Binding of a nanobody to a Bacteroidota ATP synthase delta/epsilon domain protein

The target is the ATP synthase F1 complex delta/epsilon subunit N-terminal domain-containing protein from Bacteroidota: MEVHIISPEGDVFQGTADAVFLPGTLGGFEVLDGHAPLVSTLGKGQVLVRRAAGFSDARMREGLAPQGEGTELSLEVSSGVAQTSEGRLTVLID

The starting nanobody, numbered sequentially along its chain: QVQLVESGGGLVQAEGSLRLSCLVSGDSIEYHNLGWYRQAPGKQREFVARISVFDITKYADSVRGRFTISKDNSKKTLYLQMGSLQPEDTAVYYCRLLSFDEYWGQGTQVTVSS

In silico complex, binder last:
């Protein structure tokens, strides 16, 4: 699925992922490809982006570095909104 | 080669209205942060309004209730509807697109006479 993570200071991540974990205000949840359309508010926590093939073809903000042999990317967030639509996940974080 | 071109500025009487437009070429606007800034003579450029990818808006306190930011993704155009204009709103207005890179337009002059 296509993933785009945005902050008030500009884009944070753009690329494909196998799964994204989001810190929903009602509890953490995971978005996979083909997930039903949703809009969710996010609370304080971590956004975890996973891709088994790695992130060599993604664009990300300077200073971000994948972990787990290049297959996981973690972001700390204080709040946000996430929306899925037609194979895309868009996340606005604070 | 992303380019932003503002239009719609001009001279208007106090309490009047203007609508500014910002045409974006070289990229879509759907998935980017977009905003309006202004710079009065002898002052630093200041934030006016922004609109996020989810149409979440934010306004400077000085314009809240008087200005409305909006966009049309299909026309690649950002708008600022300015109402109840006052002489203090006189400035050059700039549109901004923020992605991984930062893009500014050339500005459009708004002059509010008393």
């Amino acid at each position: 699925m296509e993933v785009h993570i945005i902050s008030p200071e500009g884009d944070v991540f753009q690329g494909t992922a196998d799964a994204v974990f989001l810190p929903g205000t009602l509890g953490g949840f995971e978005v996979l490809d083909g997930h039903a359309p949703l809009v969710s508010t996010l609370g304080k926590g971590q956004v975890l982006v996973r891709r088994a093939a790695g992130f060599s073809d993604a664009r990300m903000r300077e200073g971000l570095a994948p972990q787990g042999e290049g297959t996981e990317l973690s972001l700390e967030v204080s709040s946000g909104v996430a929306q899925t639509s037609e194979g895309r996940l868009t996340v606005l974080i604070d | 080669q992303v380019q932003l071109v503002e239009s719609g500025g001009g001279l208007v009487q106090a309490e009047g209205s203007l609508r500014l437009s910002c045409l974006v070429s070289g990229d879509s606007i759907e998935y980017h942060n977009l905003g309006w800034y202004r710079q009065a003579p002898g002052k630093q450029r200041e934030f006016v309004a922004r609109i996020s990818v989810f149409d979440i808006t934010k306004y400077a306190d000085s314009v809240r209730g008087r200005f409305t930011i909006s966009k049309d993704n299909s026309k690649k155009t950002l708008y600022l509807q300015m109402g109840s204009l006052q002489p203090e709103d006189t400035a050059v207005y700039y549109c901004r697109l923020l992605s991984f890179d930062e893009y500014w337009g050339q500005g459009t002059q708004v002059t509010v006479s008393s």

All structures and binding effects here are computed estimates, untested by experiment.

The first trial makes N33->A/D101->E in the starting design, which serves as the parent. The binder's N33, in CDR1, hydrogen-bonds to the backbone of target S7, and its D101, in CDR3, forms a salt bridge with target R59. The variant shows poorer predicted binding. It has no reliable pose, so its contacts are unknown. Alanine cannot make the side-chain hydrogen bond, and the longer glutamate may misplace the charge, but either edit could be responsible.

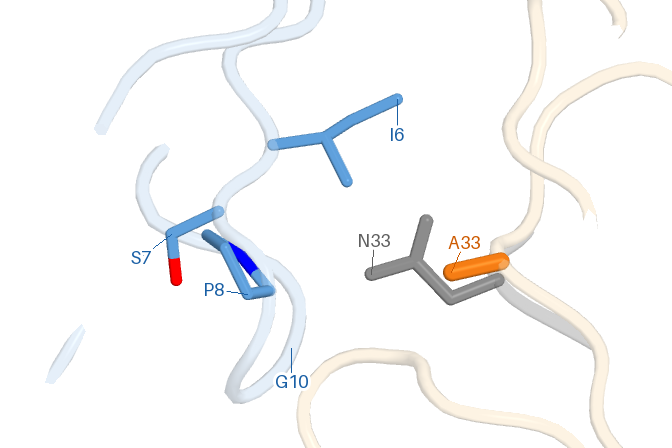
N33->A near target I6, S7, P8 and G10, with the old side chain gray, the new one orange and target residues blue. Here and below, any dashes link polar atoms that lie close in one sampled model; a bond that most other predictions lack is treated as absent in the text.

Next comes S99->G/F100->W, in CDR3. The backbone of S99 hydrogen-bonds to that of target D11, while F100 rests against target D11 through Q14, R59 and M60. Set against the parent, the variant is predicted to be a much weaker binder, and its placement is uncertain. Glycine may loosen the paired backbone, and tryptophan may be too large for the space phenylalanine fills.

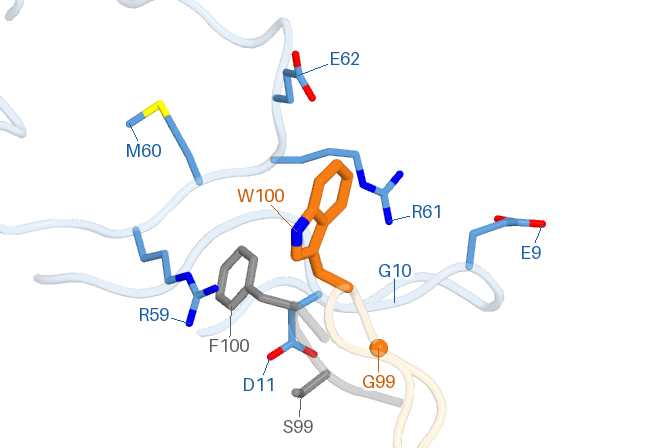
S99->G/F100->W overlaid on the parent's pose, near target D11, R59 and M60.

S99->P/D101->P alters the binder residues that pair with the target's D11 backbone and R59 side chain. With these edits, modeled binding falls sharply, and no dependable pose emerges. Proline lacks an amide hydrogen and restricts the backbone, so it may disrupt the pairing; at 101 it also removes the charge.

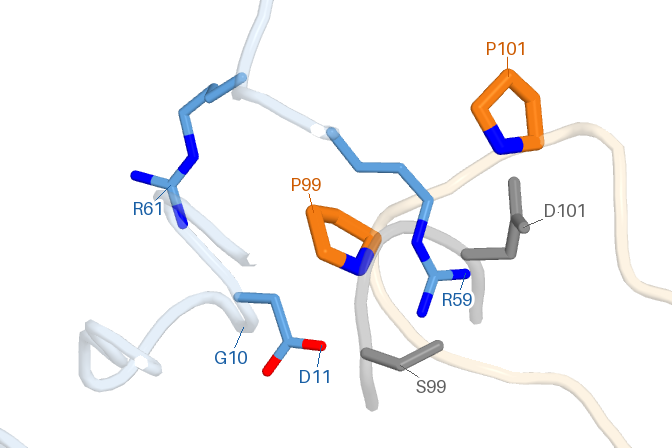
S99->P/D101->P beside target G10, D11, R59 and R61.

L98->S/F100->Y changes the CDR3 leucine lying against target E9 and G10 and the ring lying between the target's D11–Q14 stretch and R59. The variant shows far poorer predicted binding, with no clear placement. Tyrosine's hydroxyl may be costly to bury there, though the serine's contribution cannot be separated.

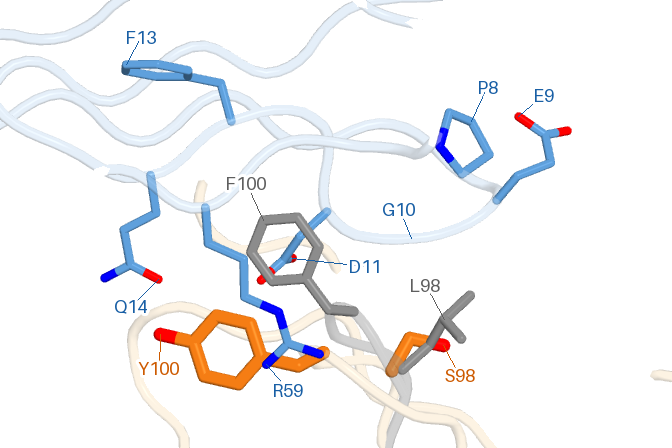
L98->S/F100->Y overlaid on the parent's pose, near target E9, G10, F13 and R59.

In F54->W/D101->N, the CDR2 phenylalanine being replaced covers target strand residues V81, Q83, T90 and L92, and the aspartate pairs with target R59. Relative to the parent, this is a weaker binder in the prediction. Its contacts are unresolved. Asparagine keeps aspartate's shape but gives up its attraction to arginine, and the larger indole may fit the strand surface less well.

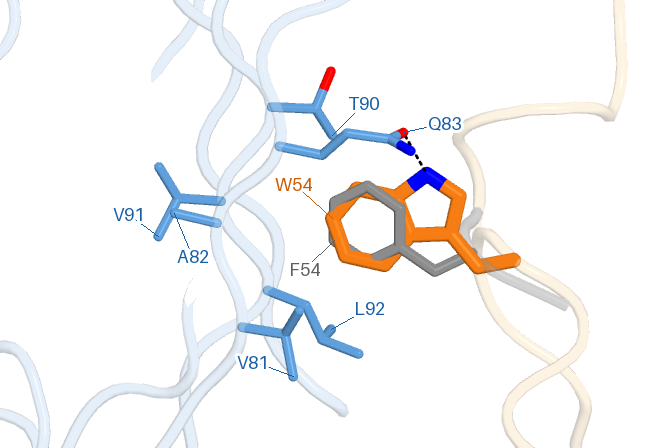
F54->W against target V81, Q83, T90 and L92.

Y31->F/V53->I modifies a CDR1 tyrosine touching target R88 and a CDR2 valine touching target I6 and T90. Predicted binding drops steeply, and the model finds no trustworthy pose. The edits only remove a hydroxyl and add a carbon. Crowding at 53 is possible, but the contacts do not explain so large an effect.

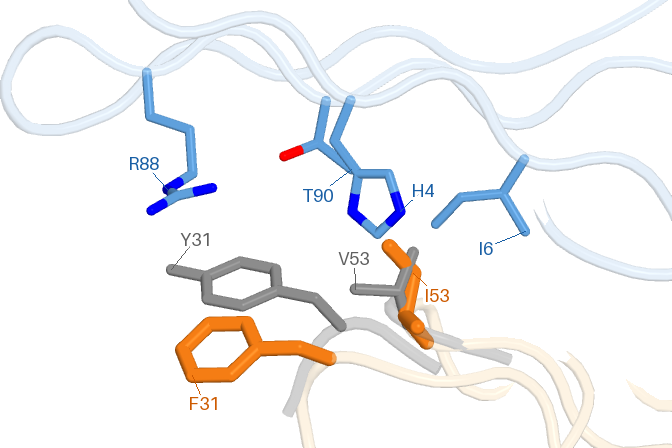
Y31->F/V53->I near target H4, I6, R88 and T90.

N33->T/F100->T replaces the binder's hydrogen-bond partner for target S7 and its ring beside target F13 and M60. The variant shows much poorer computed binding and cannot be placed with confidence. Threonine is probably too small to cover the surface F100 occupies, so the result says little about position 33 alone.

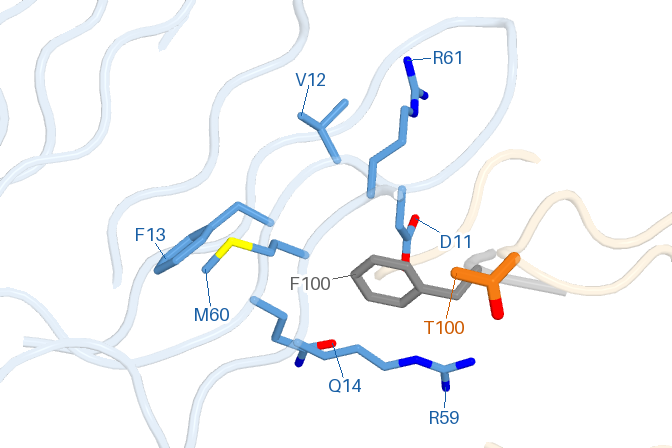
F100->T overlaid on the parent's pose, near target D11 through Q14, R59 and M60.

S99->R/F100->Q again alters the CDR3 pair that meets the target's D11 backbone and the surface around F13. Compared with the parent, it is expected to be a far weaker binder. No convincing pose results. Glutamine offers a flexible polar chain in place of a flat nonpolar face, and arginine may bring unwelcome bulk and charge near target R59 and R61.

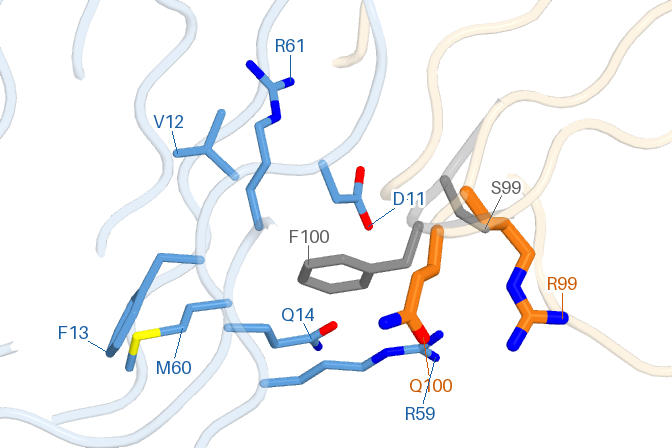
S99->R/F100->Q overlaid on the parent's pose, near target D11, F13, R59 and R61.

H32->R/L98->G changes a CDR1 histidine that only grazes target D11 and the leucine against target E9 and G10. Here predicted binding goes up, and the variant becomes the parent. R32 forms a salt bridge with D11, while G98 retains only slight contact with E9 and G10. Binder N33 and R50 now touch target P8, and binder S52 touches target L92, although Y31 loses its packing against R88. Arginine's reach and charge plausibly suit the aspartate, and removing leucine may let the binder settle closer; neither edit is tested alone.

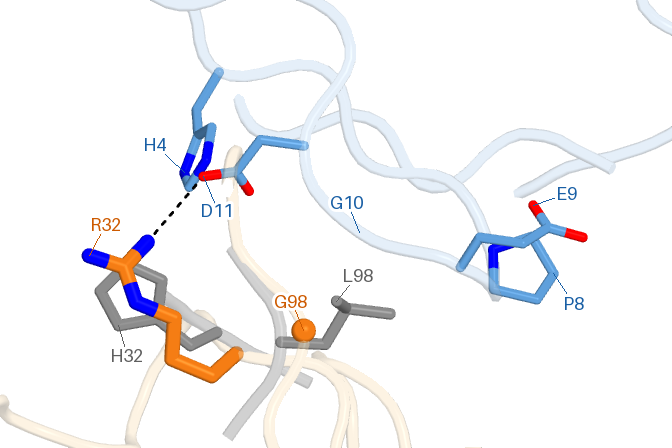
H32->R/L98->G near target P8, E9, G10 and D11.

N33->P/S52->W is made in this new parent, where N33 bonds to the target's S7 backbone and touches P8, and S52, in CDR2, meets target L92. The variant shows far poorer predicted binding. P33 contacts target I6, P8 and G10, and W52 spreads over I6, S7, P8 and L92. However, binder V53 loses target I6, F54 loses T90 and I56 loses L92. The tryptophan probably makes its contacts by displacing its neighbors, though proline may also distort CDR1.

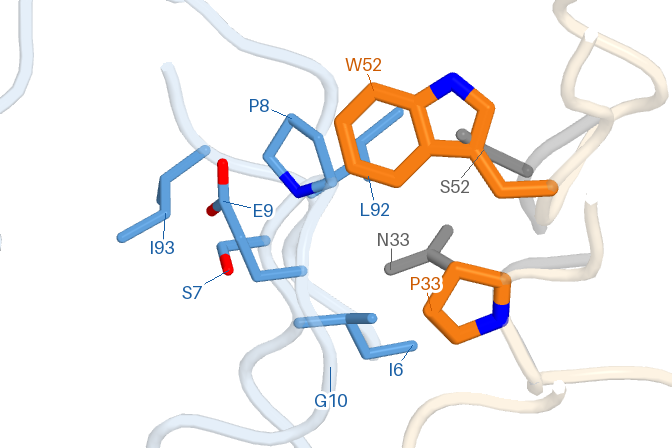
N33->P/S52->W near target I6, S7, P8, G10 and L92.

Y31->L/S52->W replaces a tyrosine that now only brushes target H4, I6, D11, R88 and T90, along with the serine against L92. Next to the parent, the variant is modeled as a much weaker binder, with an uncertain pose. Tryptophan at 52 is shared with the previous trial, strengthening the suspicion that it is too bulky.

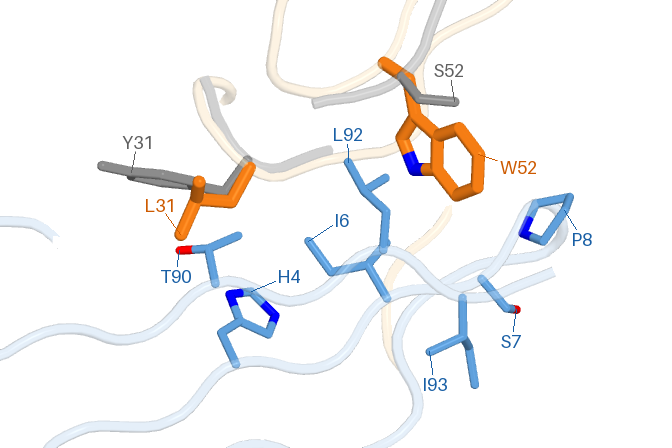
Y31->L/S52->W near target H4, I6, P8, T90 and L92.

S28->D/S52->W pairs the same substitution beside target L92 with one at a CDR1 serine that has no steady target contact. Computed binding goes down sharply, and no reliable pose is found. Three different companion edits have now given the same result with W52, making it the likely common cause.

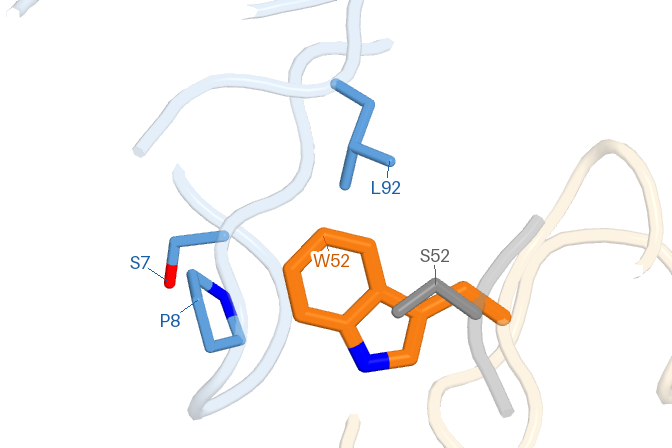
S52->W beside target S7, P8 and L92.

Y31->M/F100->M changes the lightly engaged tyrosine and the phenylalanine that contacts target D11 through Q14, R59 and M60, and whose backbone hydrogen-bonds to D11. The variant shows much poorer predicted binding, with unresolved contacts. Methionine is nonpolar but flexible, so position 100 may need the shape of a ring as well as hydrophobicity.

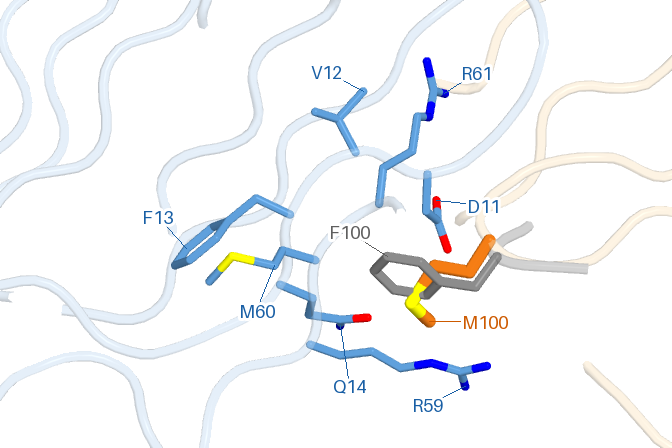
F100->M overlaid on the parent's pose, near target D11 through Q14, R59 and M60.

Y31->F/S99->I alters the ring skimming target H4, R88 and T90 and the serine paired with the target's D11 backbone. Against the parent, it is a far weaker binder by prediction, and its position is unclear. Isoleucine can still make a backbone hydrogen bond, but its branched side chain may crowd the loop. Phenylalanine at 31 has now appeared in two large losses and could also contribute.

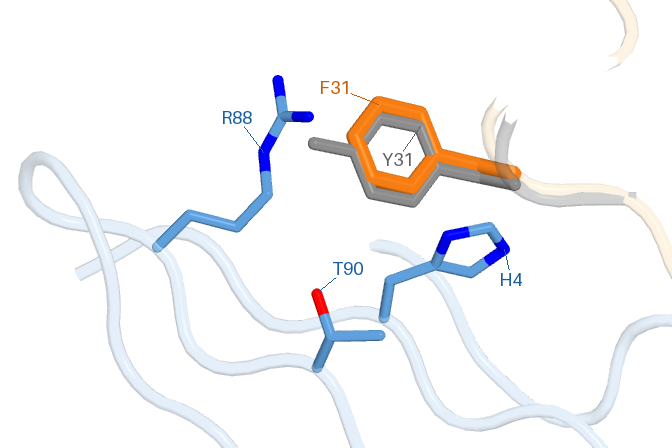
Y31->F overlaid on the parent's pose, near target H4, R88 and T90.

Y31->H/N33->V replaces that same tyrosine and the asparagine that bonds to target S7 and touches P8. With this pair, predicted binding rises greatly, and the variant becomes the parent. H31 lightly touches target H4, I6 and D11, while V33 gives up the hydrogen bond and sits against P8 and G10. A compact nonpolar side chain may suit this proline and glycine turn better than an amide that must shed water to bind. Histidine's slight contacts reveal little, and the gain belongs to the pair.

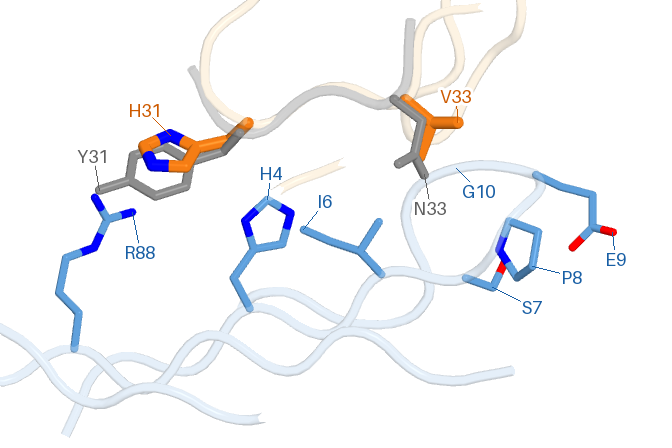
Y31->H/N33->V near target H4, I6, S7, P8 and G10.

G98->L/S99->P restores leucine where glycine skims target E9 and G10, and replaces the serine bonded to the target's D11 backbone. The variant shows far poorer predicted binding than the new parent and has no dependable pose. The starting design accommodates leucine, so proline's disruption of the backbone pairing is the stronger suspect.

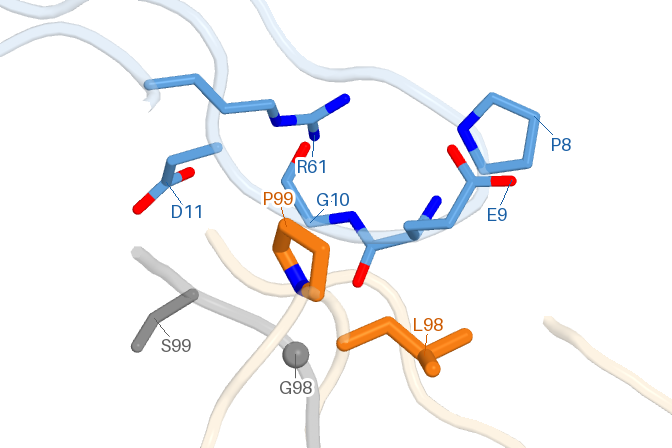
G98->L/S99->P overlaid on the parent's pose, near target E9, G10 and D11.

S52->E/F54->T changes the CDR2 serine against target L92 and the ring over target V81, Q83, T90 and L92. Measured against the parent only in the model, this is a much weaker binder, without a clear pose. Glutamate brings a charge beside a leucine and threonine removes most of the ring's surface, both plausibly harmful on this largely nonpolar patch.

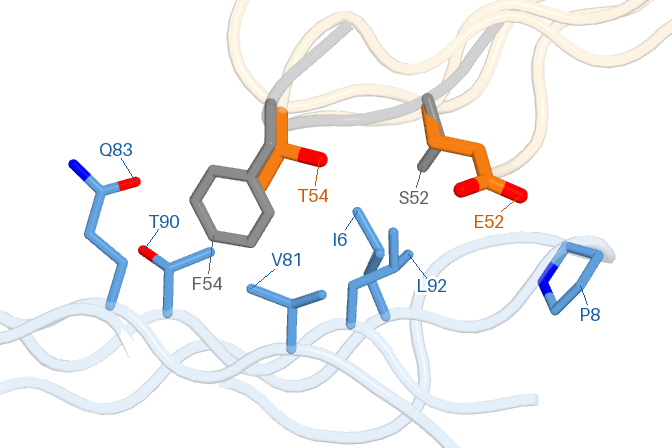
S52->E/F54->T near target I6, V81, Q83, T90 and L92.

R96->K/D101->E alters two CDR3 residues: R96 hydrogen-bonds to the backbone of target E9, and D101 pairs with target R59. Expected binding falls steeply, and the contacts are again unresolved. Both charges are preserved, which suggests that reach and hydrogen-bond geometry matter at one or both sites.

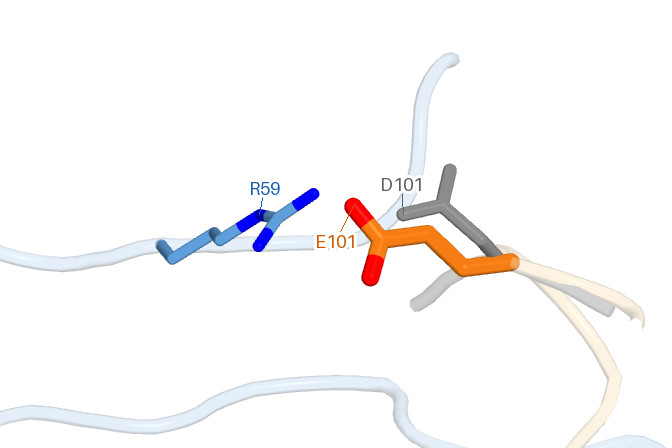
D101->E overlaid on the parent's pose, beside target R59.

R32->S/V33->N replaces the arginine paired with target D11 and the valine against target P8 and G10. The variant shows far poorer predicted binding. S32 makes no steady target contact, while N33 recovers the hydrogen bond to S7 and touches P8. That bond evidently does not make up for losing the salt bridge and the valine together.

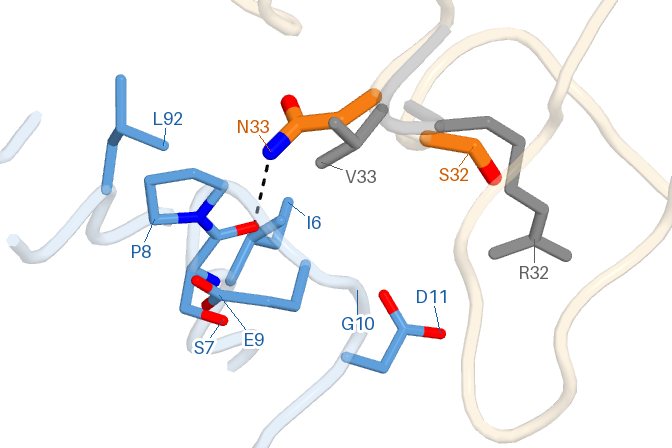
R32->S/V33->N near target S7, P8, G10 and D11.

The best design overall carries Y31->H/H32->R/N33->V/L98->G, has a confidently modeled interface, and is predicted to bind far better than the start: QVQLVESGGGLVQAEGSLRLSCLVSGDSIEHRVLGWYRQAPGKQREFVARISVFDITKYADSVRGRFTISKDNSKKTLYLQMGSLQPEDTAVYYCRLGSFDEYWGQGTQVTVSS

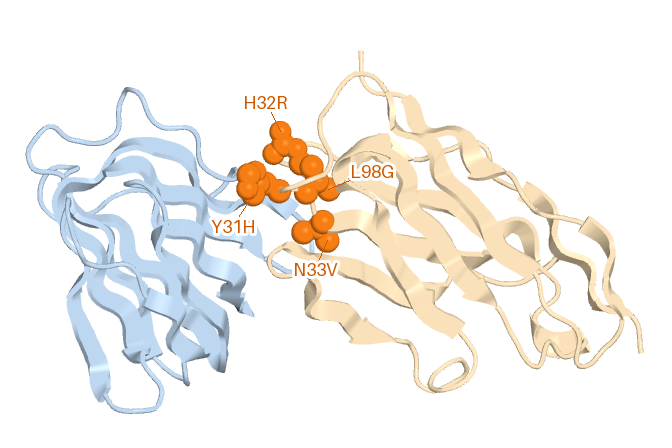
The whole final complex, with the target pale blue, the binder pale orange and side chains that differ from the start as orange spheres.

The predictions favor a binder that surrounds the target's P8–D11 turn: arginine at 32 for D11, a compact nonpolar valine at 33 for P8 and G10, R50 against P8, and R96 reaching the E9 backbone. Histidine at 31 and glycine at 98 accompany the gains with little direct contact. In CDR3, they favor serine at 99 for backbone pairing with D11, phenylalanine at 100 between the D11–Q14 strand and R59 and M60, and aspartate at 101 for R59. In CDR2, they favor a small residue at 52, with V53, F54 and I56 covering the strand surface around target I6, V81, T90 and L92.

The predictions argue against bulk or charge at 52, proline in the paired CDR3 segment, and replacing either phenylalanine, and they give no support to conservative swaps at 96 or 101. Because every trial changes two residues, these preferences for individual positions remain inferences.